# Walking an Antibody Across a PepSY-like Domain

The target is a putative beta-lactamase-inhibitor-like, PepSY-like domain-containing protein from Cytophagales. The binder is an antibody Fv, made of a heavy variable chain (VH) and a light variable chain (VL). Structures and outcomes alike are computed, not measured: models generate the interfaces, and scoring them gives the predicted effect on binding.

Target sequence: MKRNTASLTTLAIALSTVVFAQRLAADKVPAAIKQAFAKAYPTAKAVKWDKEGKDYEASFEQGEDELSVVFDEKGQVLETEKEIKFSELPAAVQQALKGKKVKEAAIIMKGGKTMYEAEVGGKDLMFDSEGKPIK

Starting design: VH: EVQLQQSGPELVKPGASVKMSCKASGYTFKDEDMHWVKQKPGQGLEWIGYISPKDGETKYNEKFKGKATLTSDKSSSTAYMELSSLTSEDSAVYYCARKNHELYWGQGTLVTVSA VL: DIVMTQSPATLSVTPGDRVSLSCRASQSWLAYLHWYRQKSHESPRLLIKYMSVQESGIPSRFSGSGSGSDFTLSINSVEPEDVGVYYCQNDFTLPRTFGSGTKLEIK

Folding the sequences together gives this model.
């Protein structure tokens, strides 16, 4: 997954404020956060770090998976995102997107809730597991 | 509808090799990874690896490197797994599945290694 | 490798019982865990994906929950057709790993 922080992460954060992410060198990421990341994703490759306000985002590859994870300052996970195929979306979400050309899809886990994203015509559409749009 | 049809059971001798197939239909074969899973009789499931038919990229569980070889043929929409240097520990049912966490699994290929 | 520890190994129940099957991961995870049921002489069938998302066509009596490293598959009212072995699966890291299974039996 090669998303700049203006796409999916901004949509997830836009519920309250617009936050610009700044690319960080790995040596600028707190050790506790790097340790939490390495323990959770020991086979991660192509790791890129961004700073988002007080939070830290790792974007990385793991086998066939493209993932990102947002940590707070204490190393607690706030949000995860995994790129998925269209066929992996819930049936209700697939039905809501019927007839549209979906370029990318993702599952997002935030605050104990599951959300789904589909990129259509350069825009990110968000859905719950029942296929209802989320603004 | 997605279907994964696996080749029939194999009875083979120790030291031999076996190649099994998984023929896919109902979707665009090259667009989805094909995963393989081992299940010894009366035991649990063990992930072997996957192949991406688009470019032939493979990933293996380290335990199966040197044992299993994954290939595919886009023209026939068929994925293959070859097991080499067979021992009794390789006796199992082997499944293909379109994705790692997919509803669609093949019916399994039973491999029995017997002297 | 991530170890998935399932308990109990065998669960014997009466139809209508509410049951819970436990899966514990050797590391803390956020949600990339799946549940399968395998009936005798059949391929595994996906029930719950991403910890709590019910797969299409699965009866509503099946649900999943969890947090951190502890996950639960619940069956609200067991039916005789639910007999089989239940597996949880790690989808966070390579290699993908499965739990050892919980066998569900009817008394």
């Amino acid at each position: 997954m090669k998303r700049n922080t203006a796409s999916l992460t901004t949509l997830a954060i836009a519920l309250s404020t617009v936050v610009f992410a700044q690319r960080l060198a790995a040596d600028k990421v707190p050790a506790a956060i790097k340790q939490a990341f390495a323990k959770a994703y020991p086979t991660a490759k192509a790791v890129k770090w961004d700073k988002e306000g007080k939070d830290y985002e790792a974007s990385f590859e793991q086998g066939e998976d493209e993932l990102s994870v947002v940590f707070d300052e204490k190393g607690q996970v706030l949000e995860t995102e995994k790129e998925i195929k269209f066929s992996e979306l819930p049936a209700a979400v697939q039905q809501a997107l019927k007839g549209k050309k979906v370029k990318e899809a993702a599952i997002i886990m935030k605050g104990g809730k599951t959300m789904y994203e589909a990129e259509v015509g350069g825009k990110d559409l968000m859905f719950d597991s029942e296929g209802k749009p989320i603004k | 509808e997605v279907q994964l049809q696996q080749s029939g059971p194999e009875l083979v001798k120790p030291g031999a090799s076996v190649k099994m197939s998984c023929k896919a239909s109902g979707y665009t074969f090259k667009d989805e990874d094909m995963h393989w899973v081992k299940q010894k009789p009366g035991q649990g499931l063990e992930w072997i690896g996957y192949i991406s038919p688009k470019d032939g990229e493979t990933k293996y569980n380290e335990k199966f490197k040197g044992k299993a070889t994954l290939t595919s043929d886009k023209s026939s929409s068929t994925a293959y797994m070859e097991l080499s240097s067979l021992t009794s520990e390789d006796s199992a049912v082997y499944y293909c599945a379109r994705k790692n966490h997919e509803l669609y699994w093949g019916q399994g290929t039973l491999v029995t290694v017997s002297a | 490798d991530i170890v998935m520890t399932q308990s109990p190994a065998t669960l014997s129940v009466t139809p209508g019982d509410r049951v819970s099957l436990s899966c514990r991961a050797s590391q803390s995870w956020l949600a990339y865990l799946h549940w399968y049921r395998q009936k005798s002489h059949e391929s595994p069938r996906l029930l719950i994906k991403y910890m709590s998302v019910q797969e299409s066509g699965i009866p509503s009596r099946f649900s999943g929950s969890g947090s951190g490293s502890d996950f639960t598959l619940s069956i609200n009212s067991v039916e005789p057709e639910d007999v089989g072995v239940y597996y949880c699966q790690n989808d966070f890291t390579l290699p993908r790993t499965f739990g050892s299974g919980t066998k569900l039996e009817i008394k």

Numbering is sequential along each chain. In the starting model, VL covers much of the target's strand surface: Tyr32 and Asp91 meet the target's Lys82, Tyr50 rests on Ile107, and Arg96 pairs with Asp65. VH works along the neighboring loops and a helix, where its His101 hydrogen-bonds to the target's Glu88. One VH contact looks awkward, because Asp33 sits near the target's Glu64, and both are negative.

Each candidate below is compared with the parent sequence, meaning the best design so far.

## VH S52R / VL Y32F

The first candidate carries two mutations. Ser52, in CDR-H2, has no steady contact with the target. Tyr32, in CDR-L1, hydrogen-bonds to the target's Thr80 and packs against Thr80 and Lys82.

The pair brings a predicted gain, and this candidate becomes the parent sequence. Arg52 now hydrogen-bonds to the backbone of the target's Gly63, though it also lies near Lys45, another positive charge. Phe32 gives up the hydrogen bond and packs on Glu81, Lys82 and Ile107. A longer side chain at 52 and a greasier one at 32 may both help, but the two changes arrive together, so neither can claim the credit.

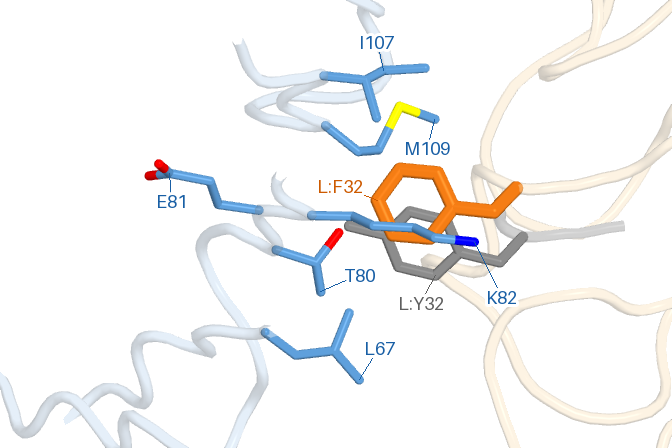
Close-up of VL Y32F, with the old side chain in gray, the new one in orange and target residues Thr80, Lys82 and Ile107 among those in blue. Only one of the repeated predictions is pictured each time, with dashes for its possible hydrogen bonds; the discussion ignores those that don't recur across predictions.

## VH D33F

Asp33, in CDR-H1, still lies against the target's Glu64, a loop residue of the same charge. The mutation replaces it with a neutral aromatic ring.

By the score, the candidate is superior, and it is carried forward. Phe33 packs on the target's Gly63 and Glu64, while Arg52 loses its hydrogen bond to Gly63. The likely reason for the gain is that a repulsive pair of charges gives way to a packing contact.

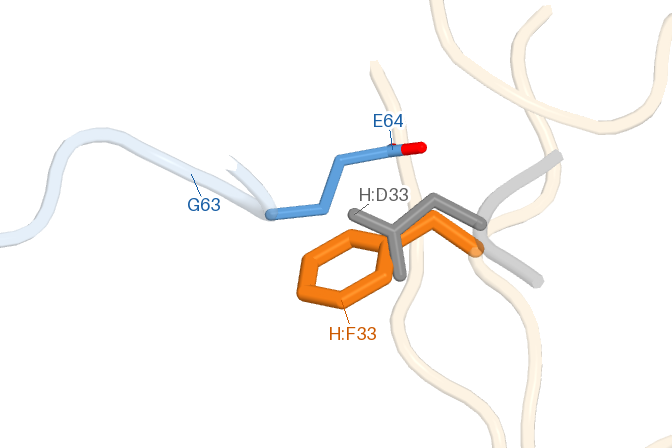
Close-up of VH D33F beside target residues Gly63 and Glu64.

## VL V53S / VL F92H

Both mutations are in VL. Val53, in CDR-L2, packs on the target's Pro90 and Tyr116. Phe92, in CDR-L3, packs on Tyr41, and its backbone hydrogen-bonds to Gln62.

This candidate is much more likely to bind, by the model, and it replaces the parent sequence. Ser53 has only a faint contact left with its old neighbors. His92 keeps the packing on Tyr41 and the backbone bond to Gln62, then adds a hydrogen bond to Tyr41 and packing on Thr80. Elsewhere, VH Lys99 forms a salt bridge with the target's Asp65. Histidine's mix of ring and polar groups plausibly suits this spot, although the double change leaves its share of the gain unproven.

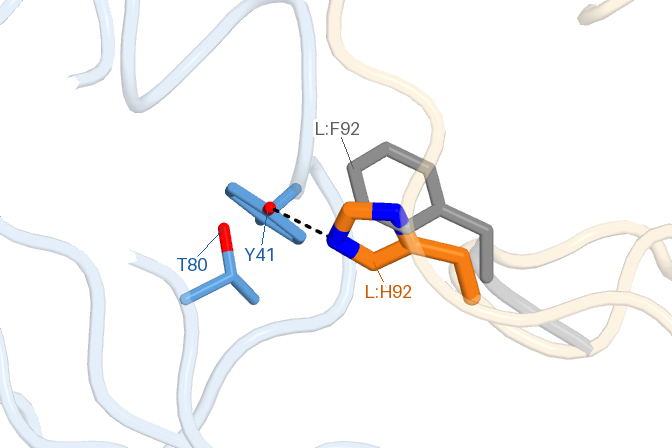
Close-up of VL F92H beside target residues Tyr41 and Thr80.

## VH E32Y

Glu32, in CDR-H1, has mixed surroundings: it forms a salt bridge with the target's Lys85 but sits near the like-charged Glu64. Tyrosine removes the charge.

The predicted binding is essentially unchanged, so the parent sequence stays. Tyr32 makes no steady contact with the target. Losing an attraction and a repulsion together may roughly cancel out.

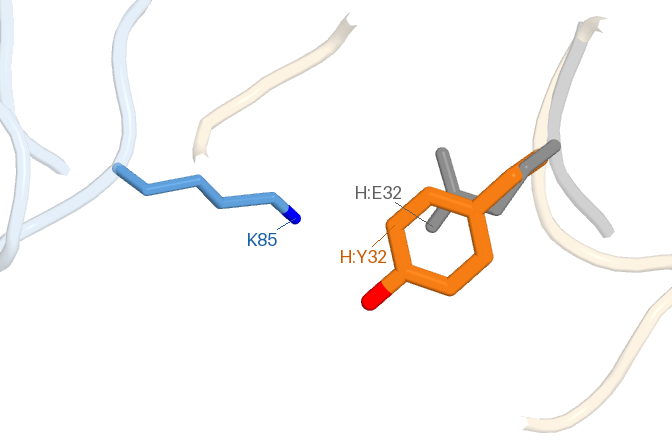
Close-up of VH E32Y beside target residue Lys85.

## VL D91E

Asp91, in CDR-L3, holds the target's Lys82 twice, through a side-chain salt bridge and a backbone hydrogen bond. It does so despite the nearby negative charge of the target's Asp65. Glutamate keeps the charge on a slightly longer side chain.

The candidate is inferior by the score and is set aside. Glu91 retains the salt bridge, but the backbone hydrogen bond is gone. The extra length may disturb a close fit that charge alone does not secure.

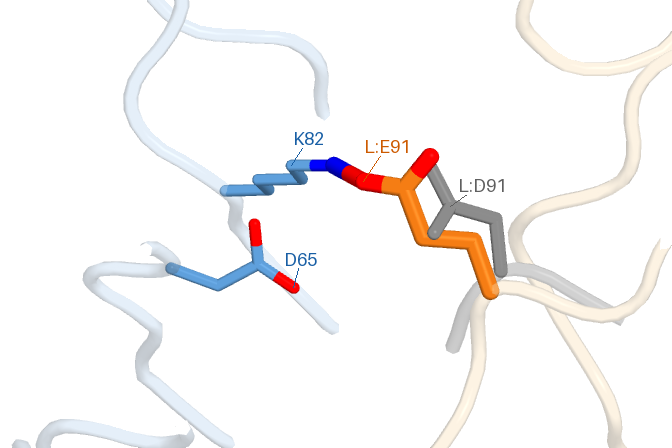
Close-up of VL D91E beside target residues Asp65 and Lys82.

## VL T93S

Thr93, also in CDR-L3, packs on the target's Tyr41. Serine keeps the hydroxyl and drops a methyl group.

The model sees no real difference, and the parent sequence is retained. Ser93 only grazes the target's Ala40 and Gln62, while VL Trp29 picks up packing on Tyr41. That new contact may make up for the lost methyl.

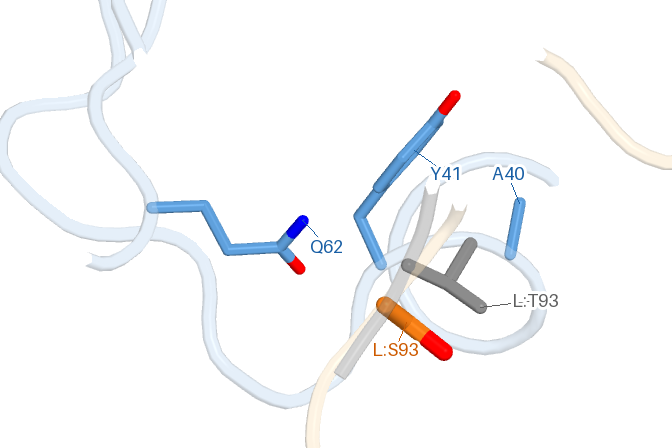
Close-up of VL T93S beside target residues Ala40, Tyr41 and Gln62.

## VH H101G / VL H92F

One mutation falls in each chain. His101, in CDR-H3, hydrogen-bonds to the target's Glu88 and packs on it. His92, in CDR-L3, hydrogen-bonds to Tyr41, packs on Tyr41 and Thr80, and holds Gln62 through its backbone.

Together they are predicted to destabilize the complex severely, so the parent sequence holds. Gly101 has almost no contact with Glu88. Phe92 keeps the packing and the backbone bond but not the hydrogen bond to Tyr41. The loss of two polar side-chain contacts is a reasonable suspect, though the pair cannot show which matters more.

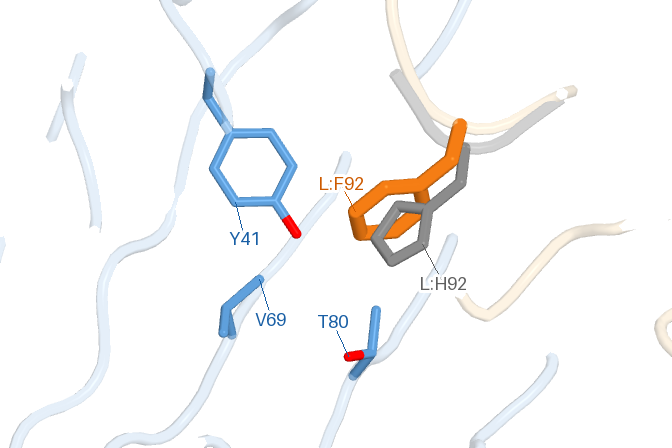
Close-up of VL H92F beside target residues Tyr41, Val69 and Thr80.

## VH F33L / VH E57D

Phe33 packs on the target's Gly63 and Glu64. Glu57, in CDR-H2, forms a salt bridge with the target's Lys45. Both mutations are conservative: one greasy residue for another, one acid for another.

Even so, there is a predicted loss, and the parent sequence remains. Leu33 still packs on both residues and gains a backbone hydrogen bond to Glu64, and Asp57 keeps its salt bridge. The direct contacts do not explain the result. Losing the aromatic ring is one possible cause, but the second change clouds it.

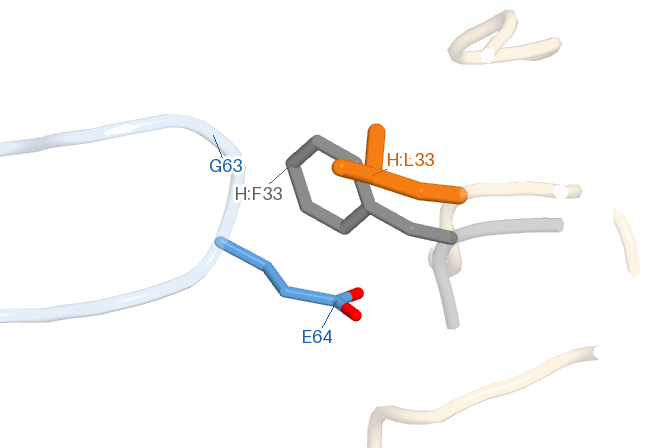
Close-up of VH F33L beside target residues Gly63 and Glu64.

## VL A31V

Ala31, in CDR-L1, is a small residue packed on the target's Thr80 and Met109, both in strands. Valine is bulkier but equally nonpolar.

This candidate is less likely to bind, by the model, and is not adopted. Val31 stays on Met109 but loses Thr80, and VL Ser67 also lets go of Met109. The added bulk is probably hard to fit here.

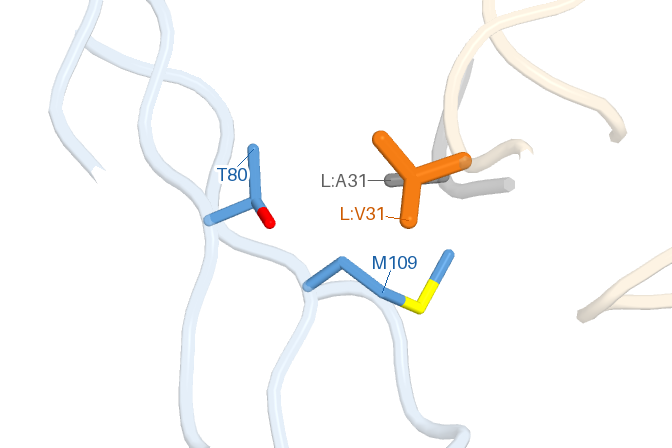
Close-up of VL A31V beside target residues Thr80 and Met109.

## VL D91K

Here Asp91 changes to the opposite charge. The parent's aspartate makes the salt bridge and backbone hydrogen bond to the target's Lys82, with Asp65 close by.

The outcome is a predicted loss, and the parent sequence stands. Lys91 keeps the backbone hydrogen bond, but the salt bridge disappears. A positive side chain cannot pair with Lys82, which probably outweighs any relief from moving a negative charge away from Asp65.

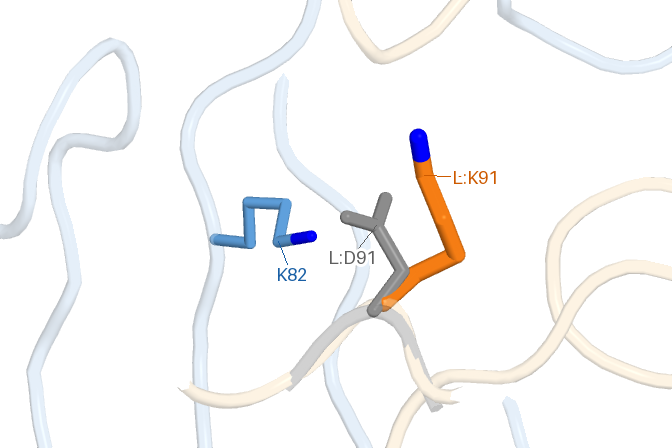
Close-up of VL D91K beside target residue Lys82.

## VH H101G / VL A31V

This candidate joins two mutations already met: one strips the side chain that contacts the target's Glu88, the other enlarges the residue against Thr80 and Met109.

It scores below the parent sequence, which is kept. Gly101 and Val31 each retain only slight contact, with Glu88 and Met109 respectively. VL Phe32 and Met51 gain packing on Met109, without rescuing the design. Since A31V is also unfavorable alone, it may account for much of the loss, leaving the cost of H101G unclear.

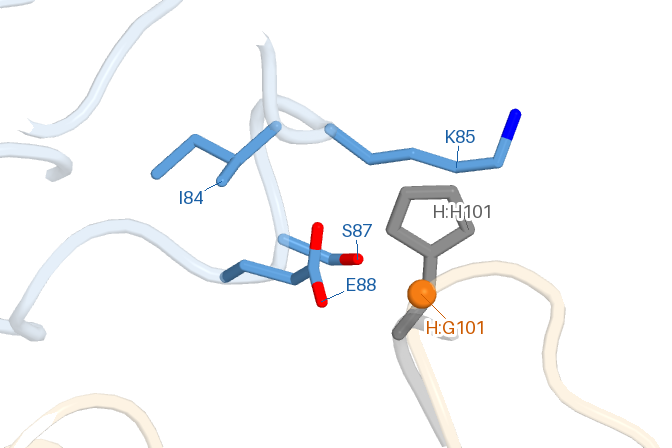
Close-up of VH H101G beside target residues Ile84, Lys85, Ser87 and Glu88.

## VL H92F / VL L94D

Both mutations lie in CDR-L3. His92 makes its polar and packing contacts with Tyr41, Thr80 and Gln62, while Leu94 packs on the target's Gln62.

A large predicted loss follows, and the parent sequence is unchanged. Phe92 keeps Tyr41 and the backbone bond to Gln62 but loses the hydrogen bond to Tyr41 and the packing on Thr80. Asp94 has no steady contact at all. Swapping a greasy side chain for a charged one likely removes useful packing, though the two effects cannot be separated.

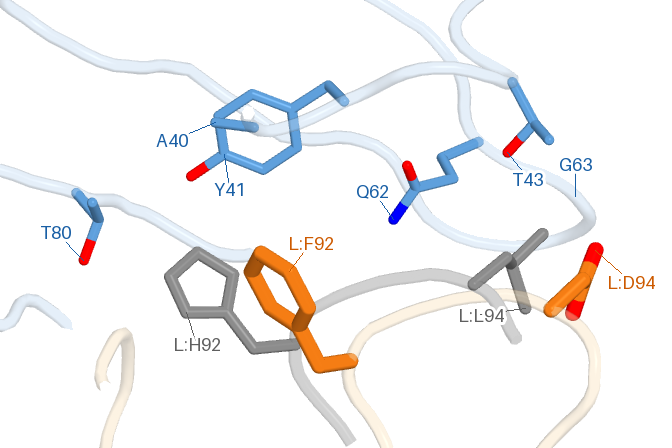
Close-up of VL H92F and L94D, with target residues Tyr41, Gln62 and Thr80 among those drawn.

## VL D91K / VL L94D

The charge reversal at 91 returns, now alongside aspartate at 94. The parent residues hold the target's Lys82 and pack on Gln62, respectively.

The candidate is far inferior by the score and goes no further. Lys91 hardly meets Asp65 or Lys82, and even its backbone hydrogen bond is lost. Asp94 hydrogen-bonds to Thr43 and still packs on Gln62. D91K alone costs less than this pair, so L94D appears to add harm in this setting, despite its new hydrogen bond.

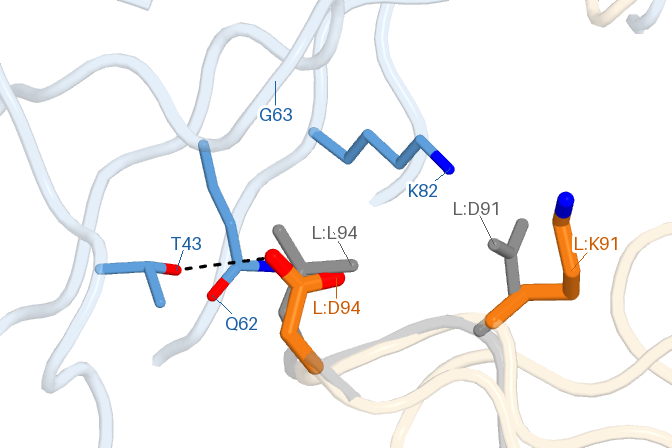
Close-up of VL D91K and L94D beside target residues Thr43, Gln62, Gly63 and Lys82.

## VL F32Y

Phe32, in CDR-L1, packs on the target's Thr80, Glu81, Lys82 and Ile107. This mutation restores the starting tyrosine, alone.

It is predicted to weaken binding, and the parent sequence keeps phenylalanine. Tyr32 regains a hydrogen bond to Thr80 and packs on Lys82, Ile107 and Met109. The new bond apparently does not repay the cost of placing a polar hydroxyl in this largely packed site.

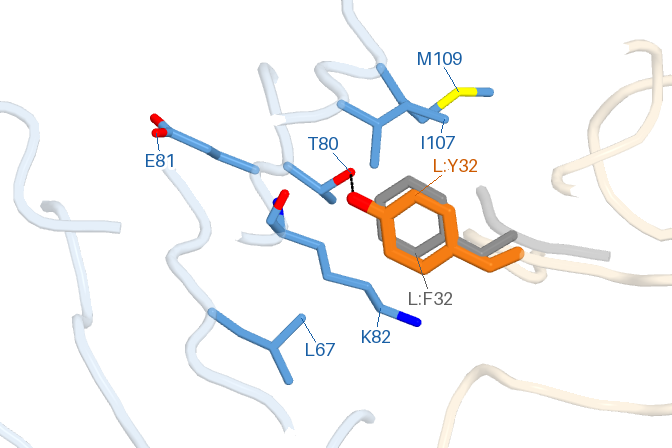
Close-up of VL F32Y, with target residues Thr80, Lys82, Ile107 and Met109 among those drawn.

## VH K99F

Lys99, in CDR-H3, forms a salt bridge with the target's Asp65 and packs on Glu64, but lies near the like-charged Lys82. Phenylalanine removes the charge.

The prediction hardly moves, so the parent sequence is kept. Phe99 makes only slight contact with Glu64, while VL Lys49 gains a salt bridge with Glu88. As at VH 32, a lost attraction and a lost repulsion may balance.

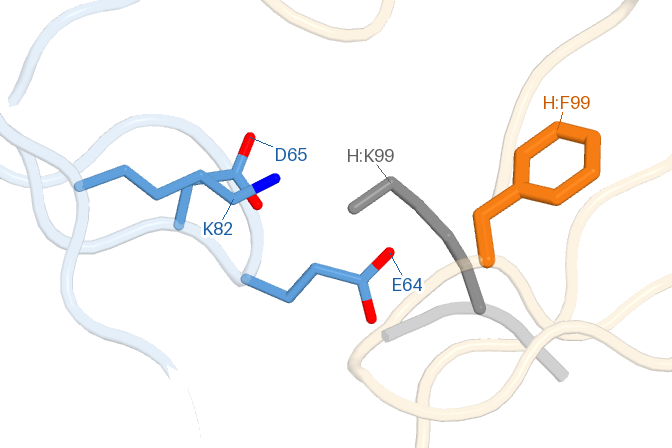
Close-up of VH K99F beside target residues Glu64, Asp65 and Lys82.

## The final design

The best design overall carries S52R and D33F in VH, with Y32F, V53S and F92H in VL. Its computed binding is far better than that of the starting design, and its interface is modelled with confidence.

Final design: VH: EVQLQQSGPELVKPGASVKMSCKASGYTFKDEFMHWVKQKPGQGLEWIGYIRPKDGETKYNEKFKGKATLTSDKSSSTAYMELSSLTSEDSAVYYCARKNHELYWGQGTLVTVSA VL: DIVMTQSPATLSVTPGDRVSLSCRASQSWLAFLHWYRQKSHESPRLLIKYMSSQESGIPSRFSGSGSGSDFTLSINSVEPEDVGVYYCQNDHTLPRTFGSGTKLEIK

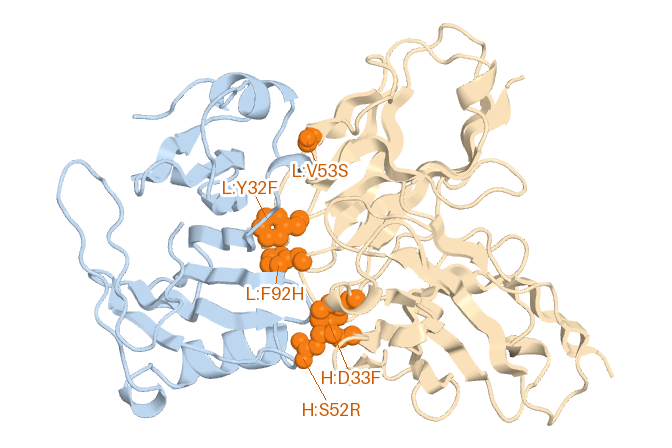
The whole final complex, with the target in pale blue, the binder in pale orange and the side chains that differ from the start as orange spheres.

## What this target wants from a binder

The predictions favor a VL that fits closely over the target's strands. At VL 91 they favor aspartate, facing Lys82: neither the longer acid nor a positive charge matches it. At VL 32 they favor phenylalanine over tyrosine, and at VL 31 small alanine over valine. Histidine at VL 92, beside Tyr41, looks valuable, but it has only been tested together with other changes. Leucine at VL 94 seems better than aspartate, with the same reservation.

On VH, position 33 favors a neutral aromatic beside Glu64 over an acid; leucine looks weaker, though it was tried only with E57D. Arginine at 52 and histidine at 101 belong to the best design, but their separate contributions remain unsettled.

Some positions appear forgiving: VH 32, VH 99 and VL 93 each accept the one substitution tried with little predicted change. The broader lesson is to avoid like charges where packing can replace them, extra bulk in tight spots, and the assumption that one more hydrogen bond or a preserved salt bridge guarantees a better design.